An arginine set between a proline and a phenylalanine, on a loop of the bacterial protein Stl, marks the centre of this site. The binder is an 86-residue helical miniprotein that lies across that loop and the helices around it.

Target sequence: MPRPSLSYHEKILRKAIGKNLKRLSEGRRKQKYPQHTNIPTSTLSGYFAERSTINPENTEKLATFFNVSLEKIDPRFSRNMLFLEDSDDEEYSLTVEILDMIEQLNKENKYKAFINTQKLLINQEKTN

Starting binder: MTLEKFVEFTKKNGQNGAYQFYKIFGIDPEMSLEDFADAFLHFLKDSYEQFKAFIKSKKEAKKLLKKIKRIARNFEKLFKKFKKSQ

Modelled complex:
């Protein structure tokens, strides 16, 4: 039985990329992709067959072709997964800071925070 | 089992990246904590290298590396904390 390792990590990455491309390709003809992306047919075949990972250049070409963000092709570009604690995304950084503050609250104040957050959610839904 | 509990623990403690990694990649819930941690940390390194390809400024590349290292360090702290609580 293979151990989860660097090899396992590579396999799951290849699987994720291949699944993303198959999903994006529903209702499309793969035979036309080399003409529109300038990526060789054999290289594209490798991605769909989960035989290789994708490089950043080809990720960009496919993202442009499908009109999606890079992370919809290659999850290594997920800002939400990797940079959510990052100051470059102020809204998410605020979320992380709020969670850190809540962790430090005692039991009673955690409960108060929960109630106040519920009130905000309800009020937000009323103004939509 | 234990991995599912650990992943929920990381999410509740602000490490959303490990939770998203587990969920998005469909990680086997019976994987050992050590093997999961190794896979996640390697993923972080790979993500840095992929993003770096689009960064033109050495200053911005260093900032990205520092952010990746902070995520890894925080994850390792939660890993230790979780193992002690078990």
């Amino acid at each position: 039985m293979p151990r989860p390792s660097l090899s396992y990590h590579e396999k799951i990455l290849r699987k994720a990329i291949g699944k993303n491309l198959k999903r994006l390709s529903e209702g499309r003809r793969k035979q036309k992709y080399p003409q529109h992306t300038n990526i060789p047919t054999s290289t594209l075949s490798g991605y769909f067959a989960e035989r290789s990972t994708i490089n950043p250049e080809n990720t960009e070409k496919l993202a442009t072709f499908f009109n999606v963000s890079l992370e919809k092709i290659d999850p290594r570009f997920s800002r939400n997964m990797l940079f959510l604690e990052d100051s470059d995304d102020e809204e998410y950084s605020l979320t992380v800071e709020i969670l850190d503050m809540i962790e430090q609250l005692n039991k009673e104040n955690k409960y108060k925070a929960f109630i106040n957050t519920q009130k905000l959610l309800i009020n937000q839904e009323k103004t939509n | 089992m234990t991995l599912e509990k650990f992943v929920e623990f990381t999410k509740k403690n602000g490490q959303n990246g490990a939770y998203q990694f587990y969920k998005i990649f469909g990680i086997d819930p019976e994987m050992s904590l050590e093997d999961f941690a190794d896979a996640f940390l390697h993923f972080l390194k790979d993500s840095y290298e992929q993003f770096k390809a689009f960064i033109k400024s050495k200053k911005e590349a260093k900032k990205l590396l520092k952010k990746i290292k902070r995520i890894a360090r925080n994850f390792e702290k939660l890993f230790k904390k979780f193992k002690k609580s078990q």

All structures and outcomes here come from computer prediction, and none has been measured. Each variant is built on and compared with the parent, the best design up to that point. Mutations are always in the binder, and target residues are marked as Stl's.

## Alanine at 67

K67->A shortens a helix 4 lysine that rests against Stl's D86. The variant is a poorer predicted binder. A67 makes no lasting contact, the binder shifts, and its N16 leaves Stl's L84. A long, positive side chain probably helps hold this edge beside the acidic loop.

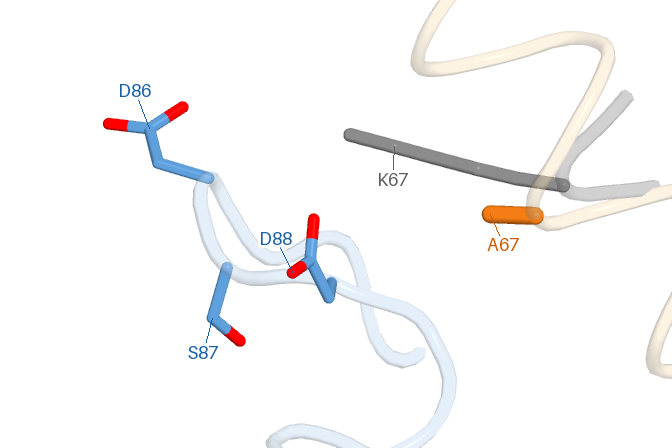
K67->A near Stl's D86, S87 and D88, with the old side chain gray, the new one orange and the target's residues blue. Here and below, any dashes link polar atoms that lie close in one sampled model; the text goes by what most predictions agree on, which may be fewer bonds.

## Arginine at 39

A39->R puts a long, charged side chain in helix 3, where alanine only grazes Stl's H9. This is a far poorer predicted binder, with no reliable placement on the target. There may be too little room for arginine so close to Stl's first helix.

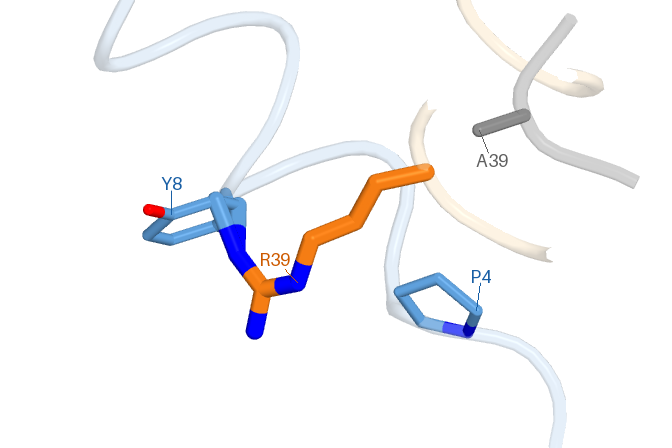
A39->R with Stl's P4 and Y8.

## Positions 42 and 50

H42->Y and Q50->N both alter helix 3. The histidine leans on Stl's H9, while the glutamine lies against Stl's P56, R76 and F77 and hydrogen-bonds to its D74.

The pair makes a poorer predicted binder. Y42 touches Stl's L6 as well as H9, and binder D46 gains a salt bridge to Stl's R76. N50 keeps the hydrogen bond but no longer reaches Stl's P56. That shorter reach may be the cost, although the two mutations cannot be separated.

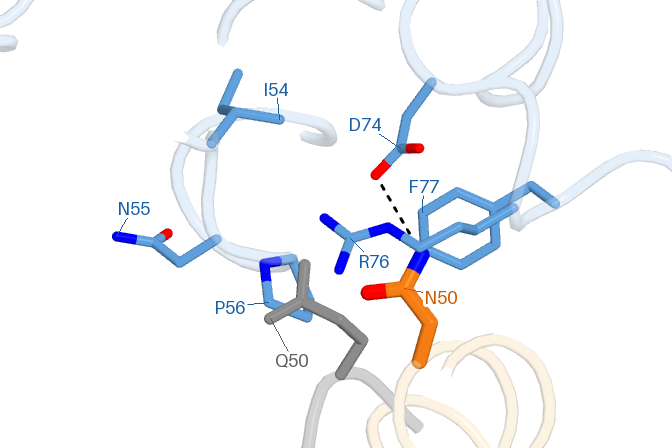
Q50->N among Stl's I54, N55, P56, D74, R76 and F77.

## Positions 54 and 67

F54->M replaces a helix 3 ring nestled among Stl's P56, E60, L70 and F77, and K67->V replaces the lysine beside Stl's D86. The result is a poorer predicted binder.

M54 keeps the ring's partners, whereas V67 only brushes Stl's L82 and V96. The binder moves, bringing its R70 onto Stl's L99 and its N16 off Stl's L84. The echo of K67->A suggests that losing the lysine matters, though methionine may also fill its place less well.

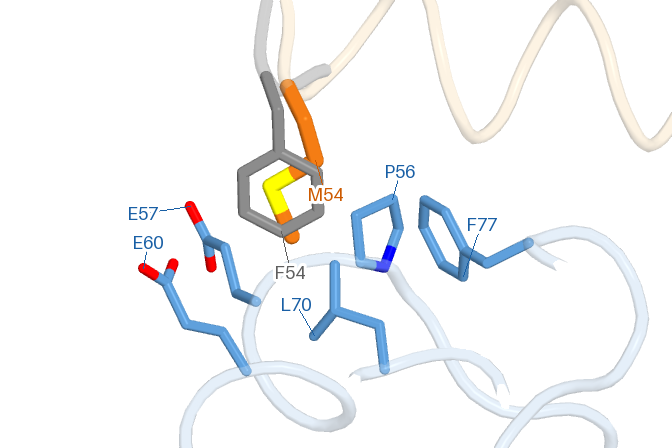
F54->M with Stl's P56, E57, E60, L70 and F77, the old binder overlaid on the new pose.

## Positions 20 and 47

Q20->K changes a helix 2 residue lying on Stl's M81. S47->T changes a helix 3 serine that touches Stl's R76 and L82 and hydrogen-bonds to that arginine's backbone.

Together they give a much poorer predicted binder, for which no dependable complex emerges. Threonine's extra methyl could crowd the close approach to the backbone, or the new positive charge could be unwelcome.

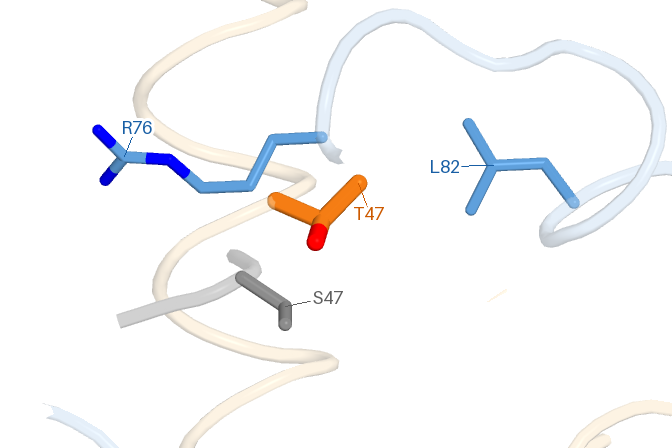
S47->T beside Stl's R76 and L82.

## Lysine at 71

I71->K brings a charge to a helix 4 position in contact with Stl's L82. The variant is a better predicted binder and becomes the parent. The binder settles differently, with K71 still against that leucine, so the contacts alone do not explain the gain. Plausibly, lysine's hydrocarbon stem preserves the packing while its tip suits Stl's acidic E85 to D86 stretch.

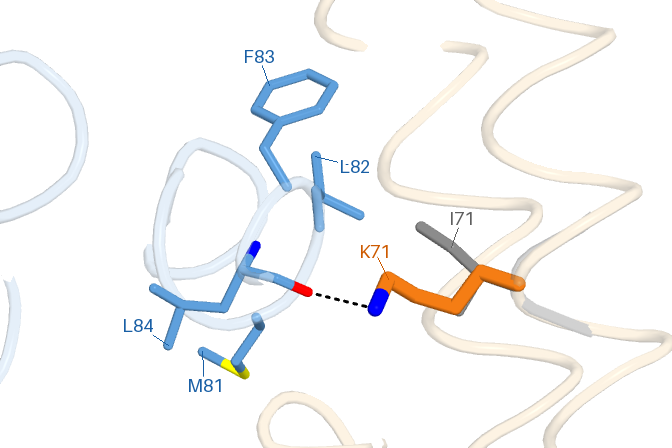
I71->K with Stl's M81, L82, F83 and L84, the old binder overlaid on the new pose.

## Tyrosine at 40

F40->Y adds a hydroxyl to a helix 3 ring that has no regular partner on Stl. As a predicted binder the variant is level with the parent, which stays. Y40 is likewise out of contact, so the hydroxyl seems to have nothing to offer the interface.

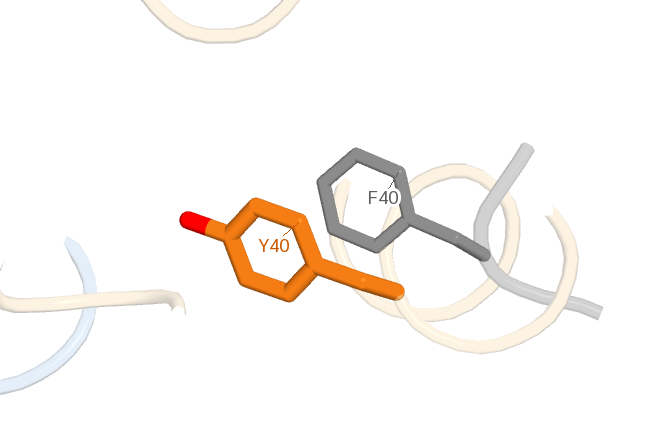
F40->Y, with no target residue near enough to be drawn.

## Valine at 68

I68->V trims a helix 4 side chain that touches Stl's L82. This is neither a better nor a poorer predicted binder, and it is not kept. Valine still reaches the leucine, so the lost carbon appears dispensable. Binder F51 picks up Stl's F83 and binder K71 forms a salt bridge with Stl's D86, without any evident net benefit.

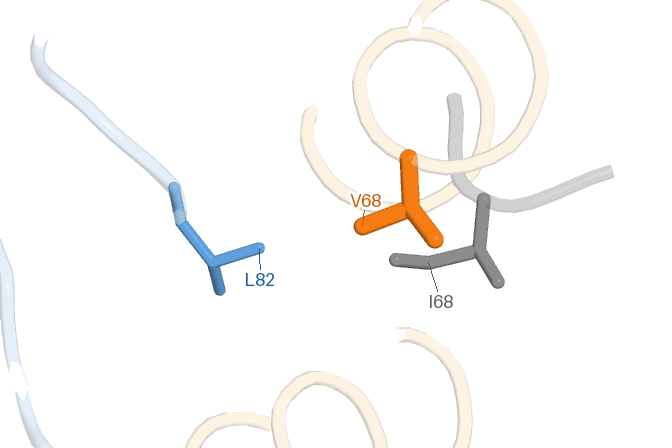
I68->V next to Stl's L82.

## Proline at 43

F43->P removes the helix 3 ring that covers Stl's P75, R76 and M81. The variant is a far poorer predicted binder and has no trustworthy docked position. Proline probably does double harm, emptying a central hydrophobic contact and disrupting the backbone hydrogen bonds of the helix that faces the loop.

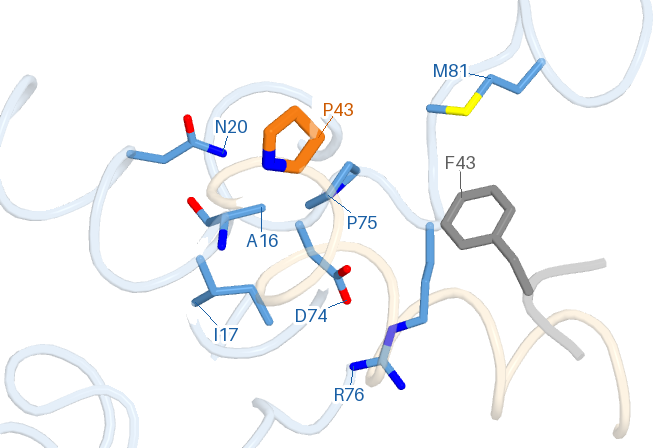
F43->P with Stl's A16, I17, N20, D74, P75, R76 and M81, the variant overlaid on the parent's pose.

## Positions 44 and 71

L44->M alters a helix 3 residue that just skims Stl's L82, and K71->L alters the lysine resting on that same leucine. A much poorer predicted binder results.

L71 still meets Stl's L82, but M44 has no persistent contact and binder F43 loses Stl's P75. Leucine ranking below lysine would fit the earlier result with isoleucine, though M44 may also disturb how helix 3 sits.

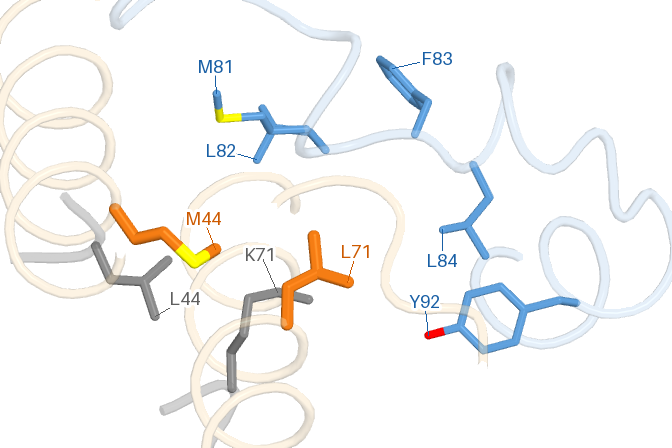
K71->L and L44->M with Stl's M81, L82, F83, L84 and Y92.

## Positions 25 and 27

F25->W enlarges a helix 2 ring that, in this parent, contacts Stl's I12, L13, A16, P75 and M81. I27->D puts a charge on a loop residue touching Stl's Y8. The variant is a comparable predicted binder, and the parent stands.

W25 keeps all those partners but M81, and D27 leaves the target. As the binder shifts, its D28 hydrogen-bonds to Stl's Y8 and its D35 touches the same ring, while its F21 loses Stl's I12 and its S47 stops packing against Stl's R76. Gains and losses may simply cancel.

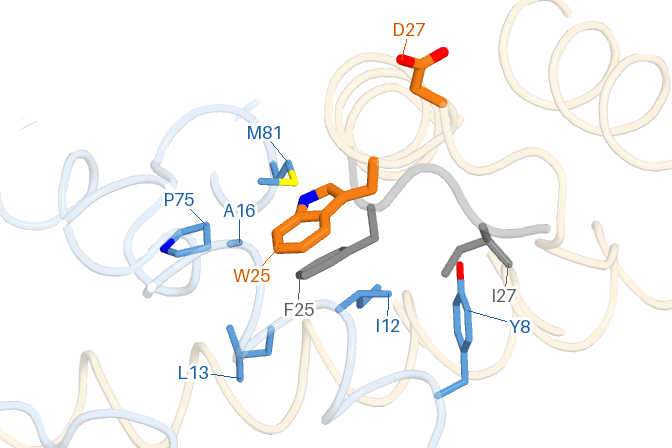
F25->W and I27->D with Stl's Y8, I12, L13, A16, P75 and M81.

## Positions 46 and 67

D46->S shrinks a helix 3 residue lying against Stl's R76. K67->R changes the lysine, which by now rests on Stl's F83. The combination is a better predicted binder, and both mutations pass into the parent.

S46 hydrogen-bonds to Stl's R76, while R67 stays on Stl's F83 and adds a salt bridge to its D86. Either could supply the gain, and arginine agrees with the apparent preference for length and positive charge at 67.

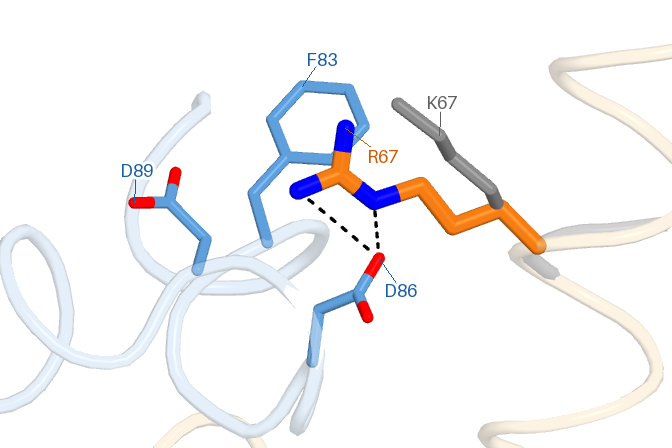
K67->R with Stl's F83, D86 and D89, the old binder overlaid on the new pose.

## Positions 25 and 31

F25->M swaps the ring on Stl's I12, L13, A16, P75 and M81 for a flexible chain, and M31->V shortens a loop residue on Stl's Y8. This variant is a better predicted binder and takes over as parent.

M25 gives up only M81, V31 stays on the tyrosine, and binder D38 gains a hydrogen bond to Stl's H9. Slimmer side chains may let the binder seat better on this helix, but neither mutation is tested alone.

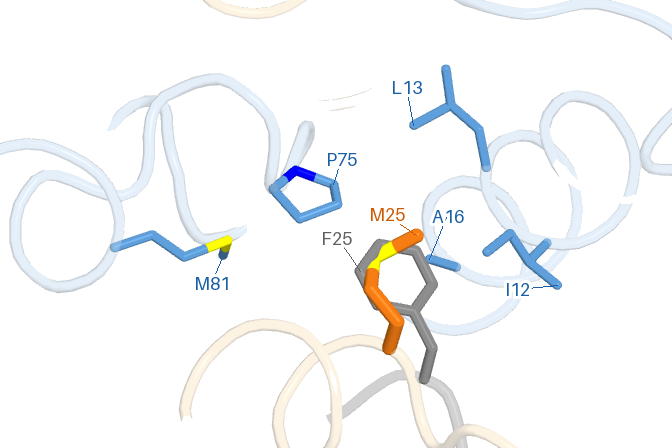
F25->M with Stl's I12, L13, A16, P75 and M81.

## Glutamate at 20

Q20->E turns the amide lying on Stl's M81 into an acid of similar size. The variant is an equivalent predicted binder, so glutamine remains. E20 touches Stl's M81 and also its L84, probably through the carbon stem that both amino acids share.

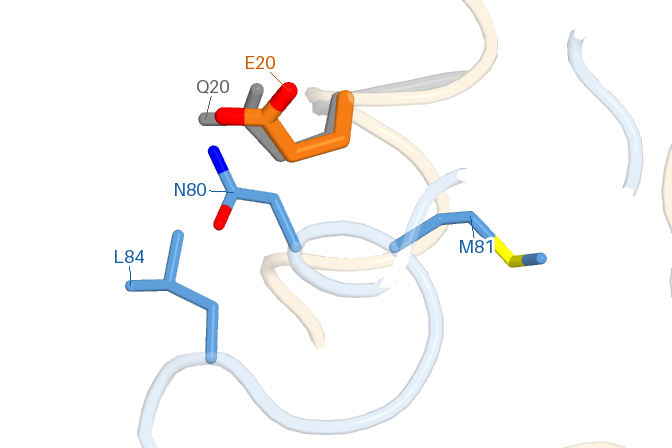
Q20->E with Stl's N80, M81 and L84, the old binder overlaid on the new pose.

## Positions 51 and 72

F51->T removes a helix 3 ring that sits on Stl's F77 and L82. A72->G changes a helix 4 residue with no settled target contact. The outcome is about as good a predicted binder as the parent, which is retained.

T51 makes only glancing contact with Stl's R76, F77 and L82, and G72 stays clear. Despite its hydrophobic partners, the ring at 51 seems not to be essential.

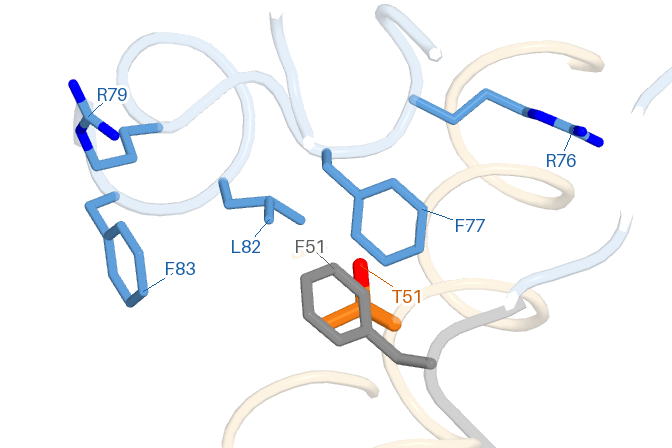
F51->T with Stl's R76, F77, R79, L82 and F83.

## Positions 51 and 54

F51->V shrinks that same ring on Stl's F77 and L82, and F54->W enlarges the one among Stl's P56, E60, L70 and F77. The variant is a far poorer predicted binder.

V51 touches only Stl's F77, while W54 keeps its neighbours and hydrogen-bonds to Stl's E60. The binder moves, and its Q20, M25 and Q50 gain Stl's N80, M81 and N55, respectively. However, binder D38 loses its bond to Stl's H9, and binder R67 leaves Stl's F83. Since threonine was tolerated at 51, the bulky tryptophan is the likelier cause, though this is unproven.

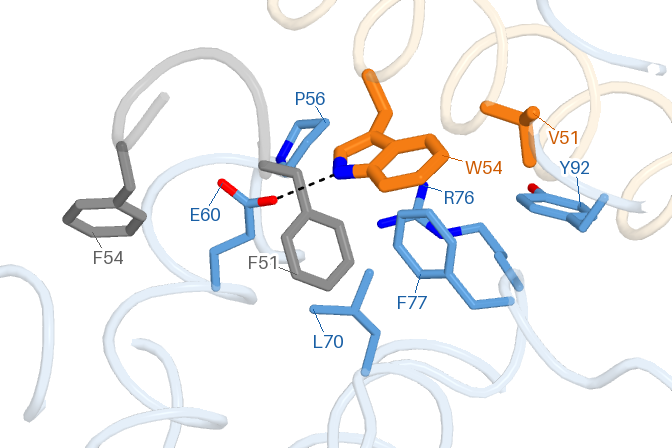
F54->W and F51->V with Stl's P56, E60, L70, R76, F77 and Y92, the old binder overlaid on the new pose.

## The resulting design

The best design carries F25->M, M31->V, D46->S, K67->R and I71->K. It is a far better predicted binder than the start, and its interface is modelled with confidence.

Final binder: MTLEKFVEFTKKNGQNGAYQFYKIMGIDPEVSLEDFADAFLHFLKSSYEQFKAFIKSKKEAKKLLKRIKRKARNFEKLFKKFKKSQ

In this model, K71 holds the salt bridge to Stl's D86 and hydrogen-bonds to the backbone of Stl's L84. The polar contacts seen earlier for S46 and R67 do not recur, so they are less certain.

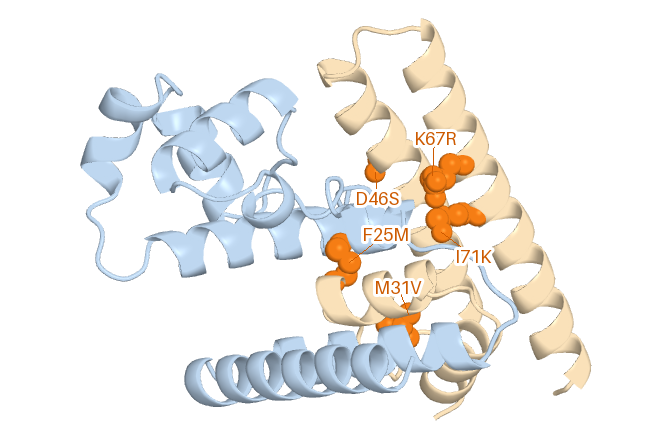
The final complex, with Stl pale blue, the binder pale orange and side chains that differ from the start as orange spheres.

## What Stl wants

At the centre, the predictions favor an unbroken helix 3, with F43 over Stl's P75, R76 and M81, a small S47 bonded to the arginine's backbone, and Q50 reaching Stl's P56 and D74. They also favor keeping F54 among Stl's P56, L70 and F77. The support for 47, 50 and 54 comes from paired mutations.

On one flank, Stl's L82, F83 and D86 appear to suit long, positive side chains at binder positions 67 and 71, offering carbon for packing and charge for the acid. On the other, Stl's Y8, H9, I12 and L13 are best met by moderate hydrophobes such as M25 and V31, a small residue at 39 and a hydrogen-bonding D38.

Binder positions 40, 51 and 68 show some latitude, and 20 accepts glutamate. The predictions argue against arginine at 39, proline at 43 and short side chains at 67, and more tentatively against an aliphatic residue at 71 or tryptophan at 54.